# Redesigning a minibinder against a Clp protease subunit

The target was the ATP-binding subunit of the ATP-dependent Clp protease from Gammaproteobacteria.

Target sequence: MKTVLIIKGLRQKYEAHHDVRYTNKAIQAAVDLSVKYITDRHLPDKAIDVIDEAGAKTRLIAPSKRKKTINVSDIESVVAKIARIPEKNGF

Starting minibinder: SALERTVAAAARLLRRGFRMLRAEIRATGNTDPDVQRALRRLRRHARRDEVEAGKTALSFLMSLSRDDRVFRVMVEFNRLLRRARRLRAAQ

The predicted pose of the binder on its target:
């Protein structure tokens, strides 16, 4: 399986491109959560899309408030958006 | 249609990414069997405008590339694929 090698090689490129750092847990979460929740795509593509989108979101924030570190919660937010995890209103 | 235009643009970037990666691999003399296999797959998908199928080979070769222009091509290609997926879902 080459997913780990591909992600390892691209991580630094995305960090430089978005001017961020990803925690190791964030990278692992991008893989794991995309497998679990993004079922219409395949690895490594879906994990790459998650990583890219999480980093890109920092450019929507004013420069003085930009976070430099992408953590697991950031990854969770992106996966929820991509997977369109529906709001459950069964209560 | 917007979907057809988006897929066509993605296909053009897939072909461009292939040509750029082929040039880099030739210039470095890389004979690694995995690299050569990925290049053959990318060529095949690029010639057939198979944008989804070509993405994995592109991602693998890009993870090894040191050319920032190739990375920028891949980022734009990925954006176009995400747009195409959204347009397709809206049909």
């Amino acid at each position: 399986m080459k997913t780990v090698l591909i992600i390892k090689g691209l991580r630094q490129k995305y960090e430089a491109h978005h001017d961020v750092r990803y925690t190791n847990k964030a990278i692992q979460a991008a893989v794991d959560l995309s497998v679990k929740y993004i079922t219409d795509r395949h690895l490594p593509d879906k994990a790459i899309d998650v990583i890219d989108e999480a980093g890109a979101k920092t450019r929507l924030i004013a420069p003085s408030k930009r976070k430099k570190t992408i953590n697991v919660s950031d990854i969770e937010s992106v996966v929820a958006k991509i997977a369109r995890i529906p709001e459950k209103n069964g209560f | 249609s917007a979907l057809e235009r988006t897929v066509a643009a993605a296909a053009r970037l897939l072909r461009r990414g292939f040509r750029m990666l082929r040039a880099e691999i030739r210039a470095t003399g890389n004979t690694d069997p995995d690299v050569q296999r990925a290049l053959r797959r990318l060529r095949r998908h690029a010639r057939r405008d198979e944008v989804e199928a070509g993405k994995t080979a592109l991602s693998f070769l890009m993870s090894l590339s040191r050319d920032d222009r190739v990375f920028r091509v891949m980022v734009e290609f990925n954006r176009l694929l995400r747009r195409a997926r959204r347009l397709r879902a809206a049909q």

All the structures and effects described here came from computation, and none was measured in an experiment.

## The surface from target Ile6 to His17

The starting design was our first template, and round one made two changes in its helix 4, F71Q and V75S. Predicted binding was far weaker. Binder Phe71 had rested against target Lys13, Tyr14 and His17, with Val75 at the edge of that patch, whereas the variant could not be placed reliably. Turning both side chains polar probably removed a useful hydrophobic surface.

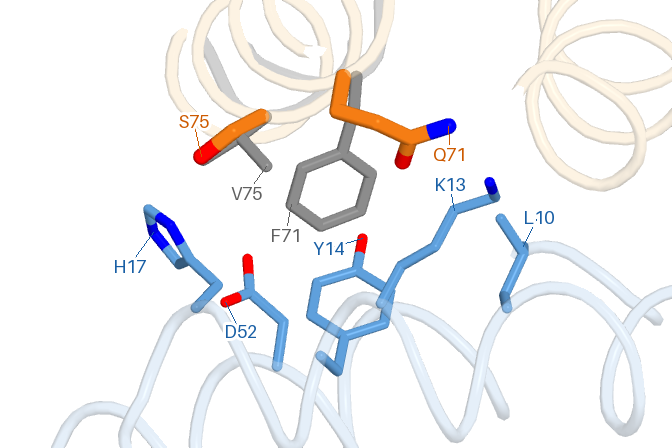
F71Q and V75S are overlaid on the template's pose near target Lys13, Tyr14 and His17, with old side chains gray, new ones orange and target residues blue. Dashes in these pictures mark polar contacts in a single prediction; some don't hold up in repeat predictions, and the text doesn't count them.

Round two returned to the template with E52I, S63D and F71Y, and gave a much poorer predicted binder. Binder Glu52 had lacked a steady partner, but Ser63 in helix 3 had fitted against target Ile6, Gly9 and Leu10. No dependable complex emerged. A charge on that nonpolar patch may have been costly, as may the added hydroxyl at 71.

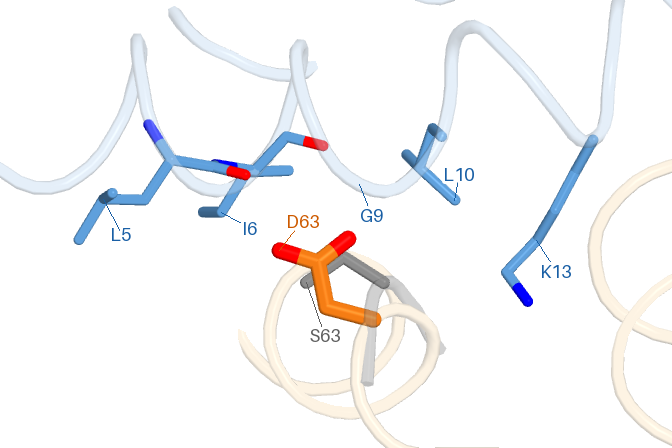
S63D is overlaid on the template's pose beside target Ile6, Gly9 and Leu10.

With D34E and F60L in round three, predicted binding was about the same. The longer Glu34 in binder helix 2 formed a salt bridge to target Lys2, which aspartate had only grazed. Leu60 covered target Ile6 as phenylalanine had, suggesting that this contact did not require a ring. Neither change was kept.

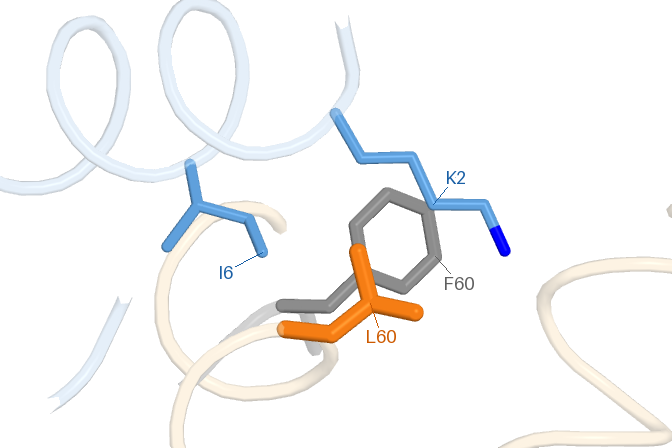
F60L is shown with target Lys2 and Ile6.

Round four combined K55S, F60I and F71L, leaving predicted binding essentially unchanged. Binder position 55 traded salt bridges with target Asp45 and Asp49 for a hydrogen bond to Asp45. Ile60 and Leu71 kept the phenylalanines' partners, while binder Met74 moved from target Leu10 and Tyr14 to Ile48. Smaller hydrophobic residues seemed adequate in this combination, but the template stayed.

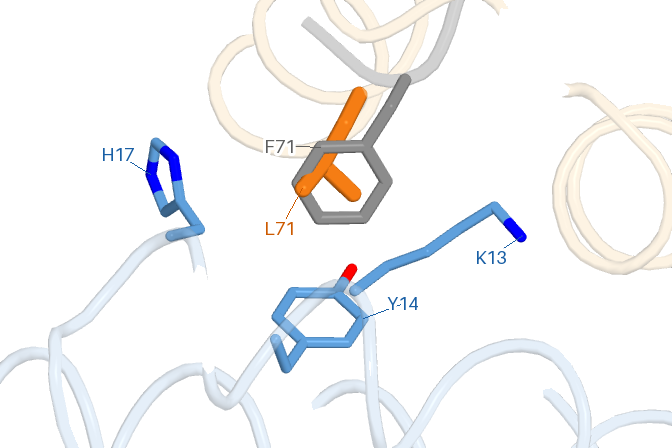
F71L appears against target Lys13, Tyr14 and His17.

## The edge around target Arg41

Round five, E52K with R85K, produced a poorer predicted binder. Binder Lys52 only brushed target Asp40. Lys85 formed a salt bridge to Asp40 in place of arginine's bridge to target Asp49, and remained near the like-charged target Arg41. Binder Arg82 also stopped packing against Asp49, so a looser hold on that aspartate may explain the loss.

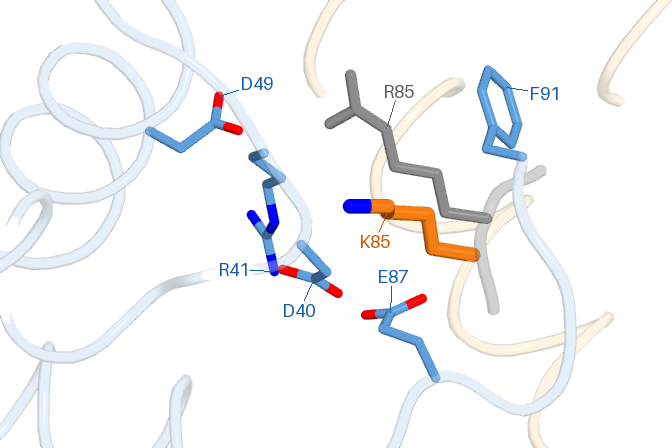
R85K is shown among target Asp40, Arg41 and Asp49.

## The patch at target Lys13 and Tyr14

In round six the changes were K55V, F71W and V75S, and predicted binding became much weaker. There was no trustworthy pose to inspect. Valine could not have kept binder Lys55's salt bridges, and tryptophan may have been too bulky for Phe71's place against target Tyr14 and His17. As in round one, the part played by V75S could not be separated out.

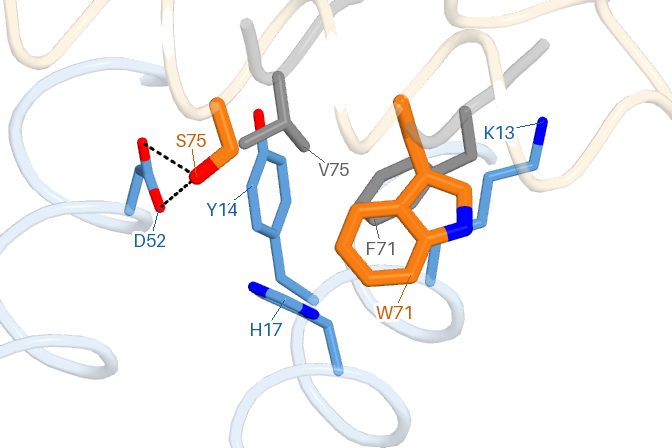
F71W and V75S are drawn with target Lys13, Tyr14, His17 and Asp52.

Round seven brought E52M, F71Y and M74L, making a far poorer predicted binder. In the template, Met74 had lain against target Leu10 and Tyr14, sharing the tyrosine with Phe71. The variant's placement was uncertain. Reshaping both neighbours may have spoiled their joint fit, though a contribution from position 52 could not be excluded.

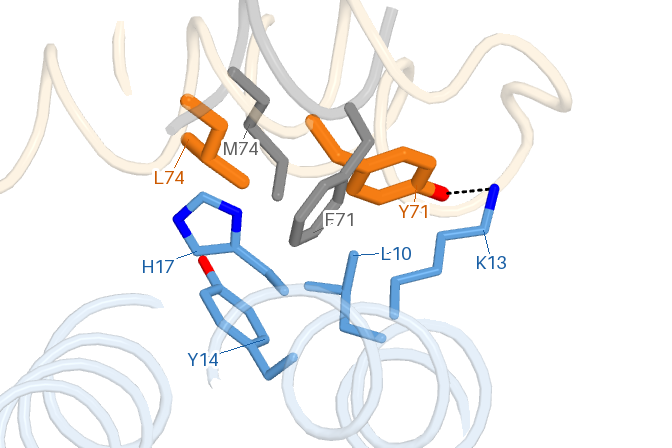
F71Y and M74L appear beside target Leu10, Lys13, Tyr14 and His17.

For round eight, with E52D, S65K and F71L, predicted binding was again far weaker. The backbone of binder Ser65, in a loop, had hydrogen-bonded to target Lys13, and the variant had no convincing binding mode. Lys65 might have disturbed the loop or repelled Lys13. Leu71 had been tolerated in round four, but in different company.

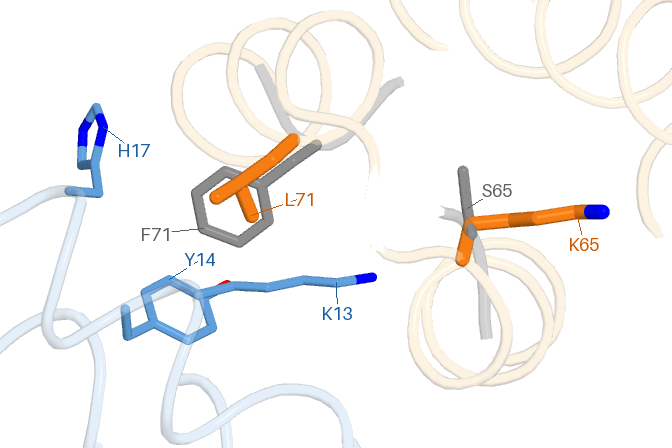
F71L and S65K are shown near target Lys13, Tyr14 and His17.

## The acidic face at target Asp49

Round nine tried D34E and R82E, and predicted binding held level. Binder Arg82 had formed salt bridges with target Asp49 and Asp52. Glu82 sat near the like-charged Asp49 but paired with target Arg41, which perhaps compensated. This time binder Glu34 found no lasting contact, and the starting design remained the template.

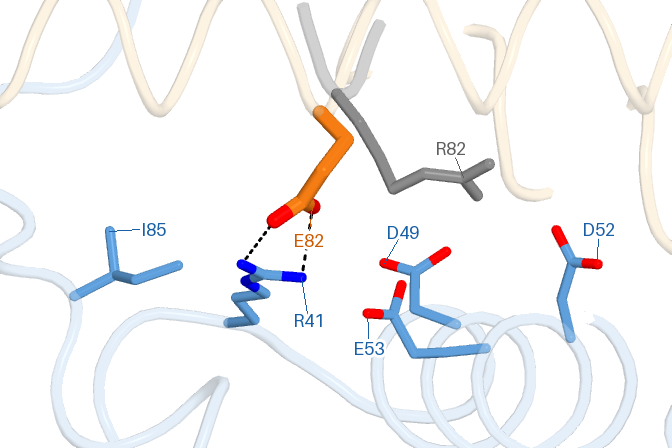
R82E is drawn among target Arg41, Asp49 and Asp52.

## Binder helix 3 and its partners

Round ten paired K55H with S63Y and gave a comparable predicted binder, which was not kept. Binder His55 replaced lysine's salt bridges with a hydrogen bond to target Asp45. Tyr63 retained target Ile6 but lost Gly9 and Leu10. New packing of binder Val7, Val51 and Glu52 against target Phe91 may have offset those losses.

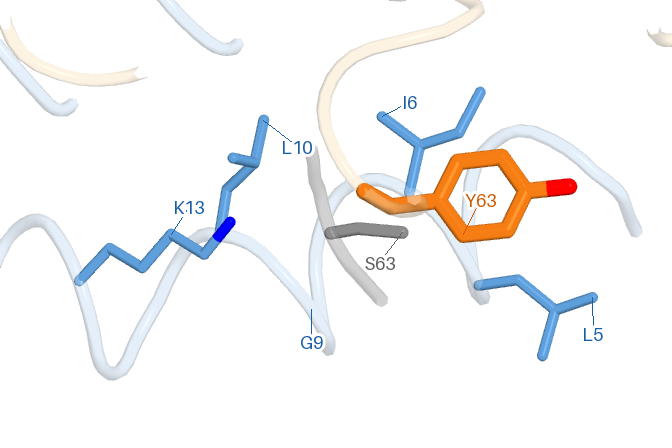
S63Y appears with target Ile6, Gly9 and Leu10.

Round eleven introduced A9R, F60Y and M62I, and predicted binding was far stronger. Binder Tyr60 kept the contact with target Ile6 and extended to Lys2, plausibly because a ring with a polar tip suited that mixed surface. Ile62 touched target Leu10 and Lys13 more lightly than methionine had, while binder Phe71 gained Leu10. Position 9, in helix 1, had no steady contact before or after. These modest shifts did not fully explain so large a gain, and all three changes entered the template together.

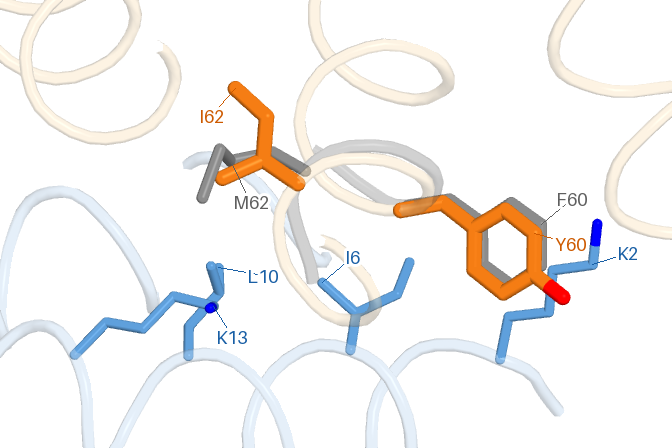
F60Y and M62I are shown with target Lys2, Ile6, Leu10 and Lys13.

Adding S63V and R86H in round twelve made predicted binding weaker. Binder Val63 met the same residues as serine, and His86 skimmed target Ile85, where arginine had lacked a steady partner. However, the newly gained contacts of binder Tyr60 with target Lys2 and of Phe71 with Leu10 disappeared. The branched valine may have nudged the surrounding packing.

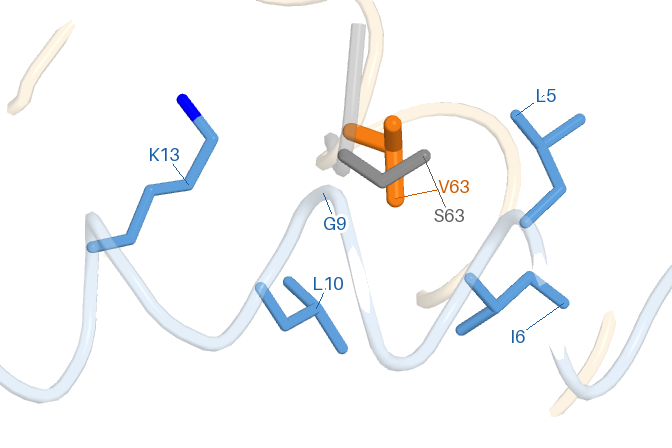
S63V is drawn against target Ile6, Gly9 and Leu10.

In round thirteen, K55E and R85M made no appreciable difference to predicted binding. Both binder positions gave up salt bridges to target Asp49, but both also shed a positive charge near target Arg41. Glu55 paired with that arginine, although it lay close to target Asp45 and Asp49, and Met85 still leaned on it. The gains and costs apparently cancelled, and the template stood.

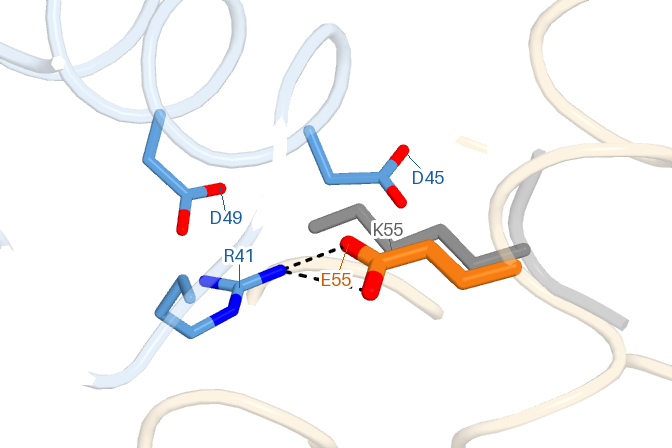
K55E appears among target Arg41, Asp45 and Asp49.

Round fourteen tested K55M and A57T, yielding a better predicted binder. Binder Met55 preserved the packing against target Asp45, losing both the bridge to Asp49 and the repulsion from target Arg41. Thr57 lightly touched target Met1, where alanine had made no steady contact, and binder Tyr60 moved from Lys2 to Met1. Either charge relief or the new packing could have helped, and both changes joined the template.

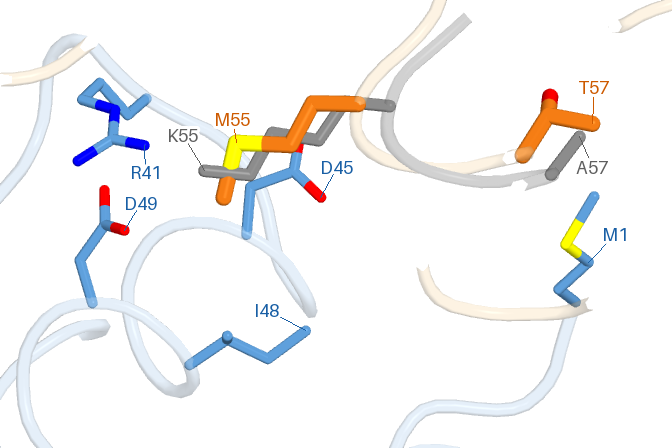
K55M and A57T are shown with target Met1, Arg41, Asp45 and Asp49.

After E52A, Y60H and I62R in round fifteen, predicted binding was much weaker. Binder Glu52 had only grazed target Asp45, while Tyr60 had covered Met1 and Ile6, and Ile62 had lain near Leu10 and Lys13. The variant could not be positioned with confidence. Histidine may have been too polar for its patch, and Arg62 may have repelled target Lys13.

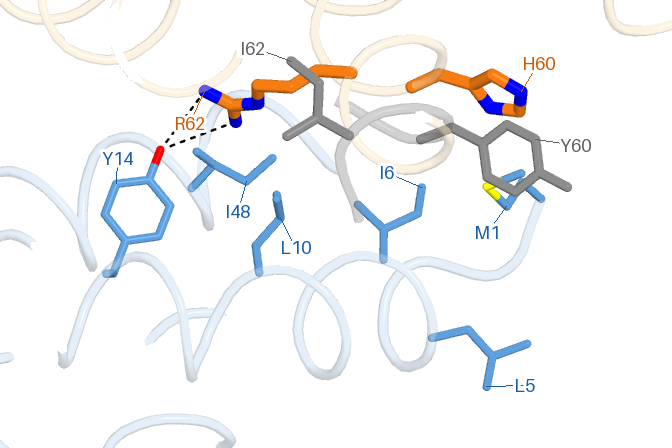
Y60H and I62R are drawn near target Met1, Ile6, Leu10 and Tyr14.

## Along binder helix 4

Round sixteen, M55F with F71Y, gave a far poorer predicted binder. The template's Phe71 had nestled among target Leu10, Lys13, Tyr14 and His17, and like every earlier Tyr71 variant, this one lacked a reliable pose. That pattern suggested an unwelcome hydroxyl. Still, tyrosine was never tested alone, and the rigid Phe55 might have fitted badly against target Asp45.

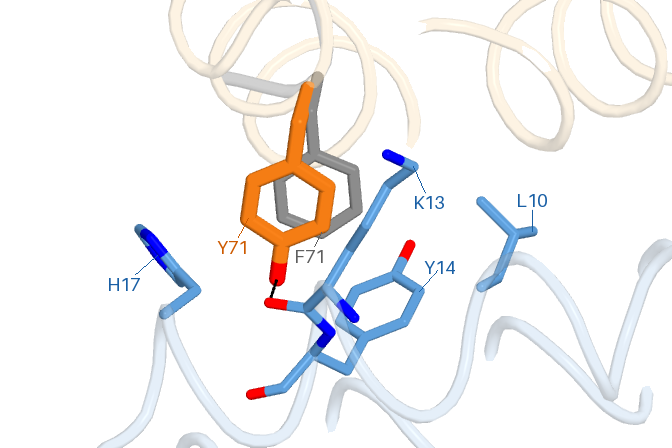
F71Y appears with target Leu10, Lys13, Tyr14 and His17.

R82Q and R85W followed in round seventeen, and predicted binding was far weaker. Between them, the binder arginines had formed salt bridges to target Asp49, Asp52 and Glu53. Gln82 still touched Asp49 and hydrogen-bonded to target Arg41, which Trp85 hardly reached. The binder shifted, pulling its Met55, Thr56 and Tyr60 away from target Asp45, Pro44 and Met1, respectively. Removing both charges probably released an anchor.

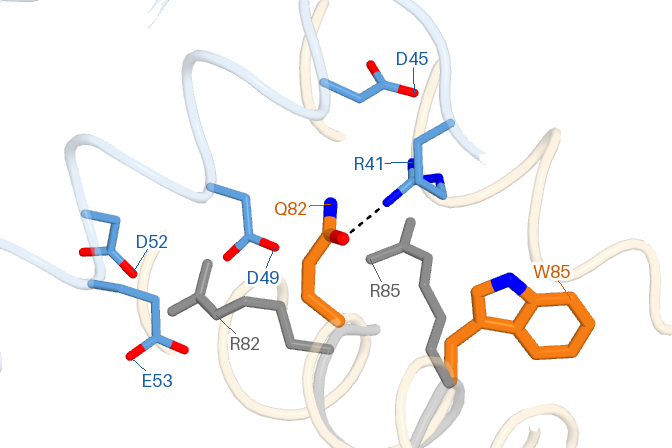
R82Q and R85W are shown with target Arg41, Asp49, Asp52 and Glu53.

Round eighteen made the changes T57A and F71L, and the result was a much poorer predicted binder. Binder Ala57 lost the light touch on target Met1. Leu71 kept target Lys13, Tyr14 and His17 but lost Leu10, and binder Met74 left Leu10 and Tyr14. Binder Ile62 gained packing on Leu10, and Asn78 gained hydrogen bonds to target Tyr14 and Asp52, evidently without compensating. Given round four, either leucine's cost depended on its surroundings or Thr57 mattered more than its contact suggested.

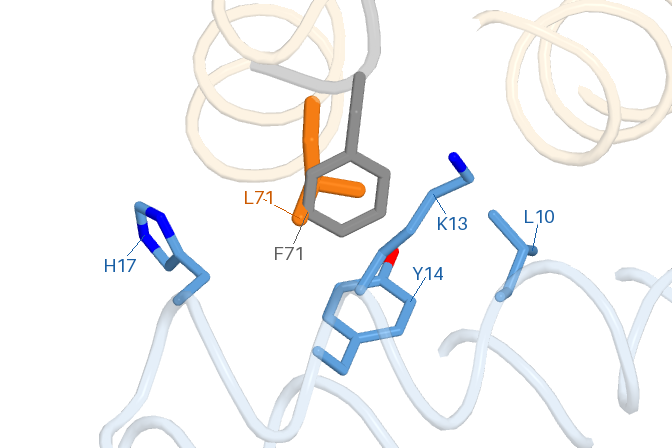
F71L is drawn beside target Leu10, Lys13, Tyr14 and His17.

## The whole interface

The best design came from round fourteen. It carried A9R, K55M, A57T, F60Y and M62I, and was a far better predicted binder than the start.

Final sequence: SALERTVARAARLLRRGFRMLRAEIRATGNTDPDVQRALRRLRRHARRDEVEAGMTTLSYLISLSRDDRVFRVMVEFNRLLRRARRLRAAQ

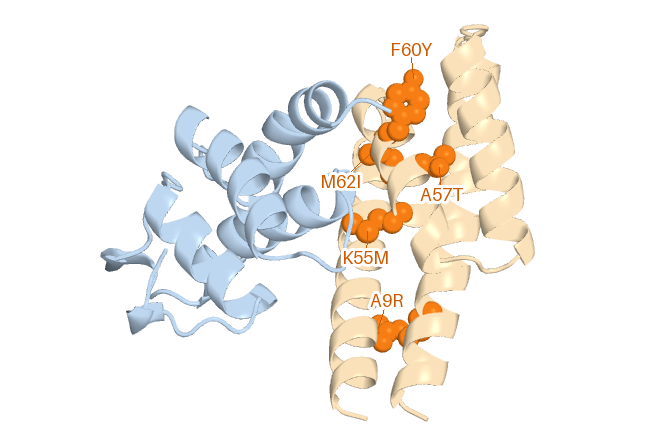
The whole final complex is shown with the target pale blue, the binder pale orange and the side chains that differ from the start as orange spheres.

So what did this target want from a binder? The predictions favored hydrophobic cover for target Leu10, Lys13, Tyr14 and His17, supplied by binder Phe71 with Met74 and Val75. Alongside it, the best design kept a small Ser63 against target Gly9, a backbone hydrogen bond from Ser65 to Lys13, and Tyr60 over Met1 and Ile6. Aliphatic residues were also tolerated at 60 in the starting design.

On the acidic face, the predictions favored arginines at binder positions 79, 82 and 85, which together paired with target Asp49, Asp52 and Glu53. Binder Met55 and Thr56 met target Asp45. Position 55 did not need a positive charge, perhaps because target Arg41 lay so close.

Since the changes always came in groups, the warnings remained inferences. The predictions argued against polar or larger replacements for binder Phe71, against new charges at 62, 63 or 65, and against removing the positive charges at 82 and 85 together.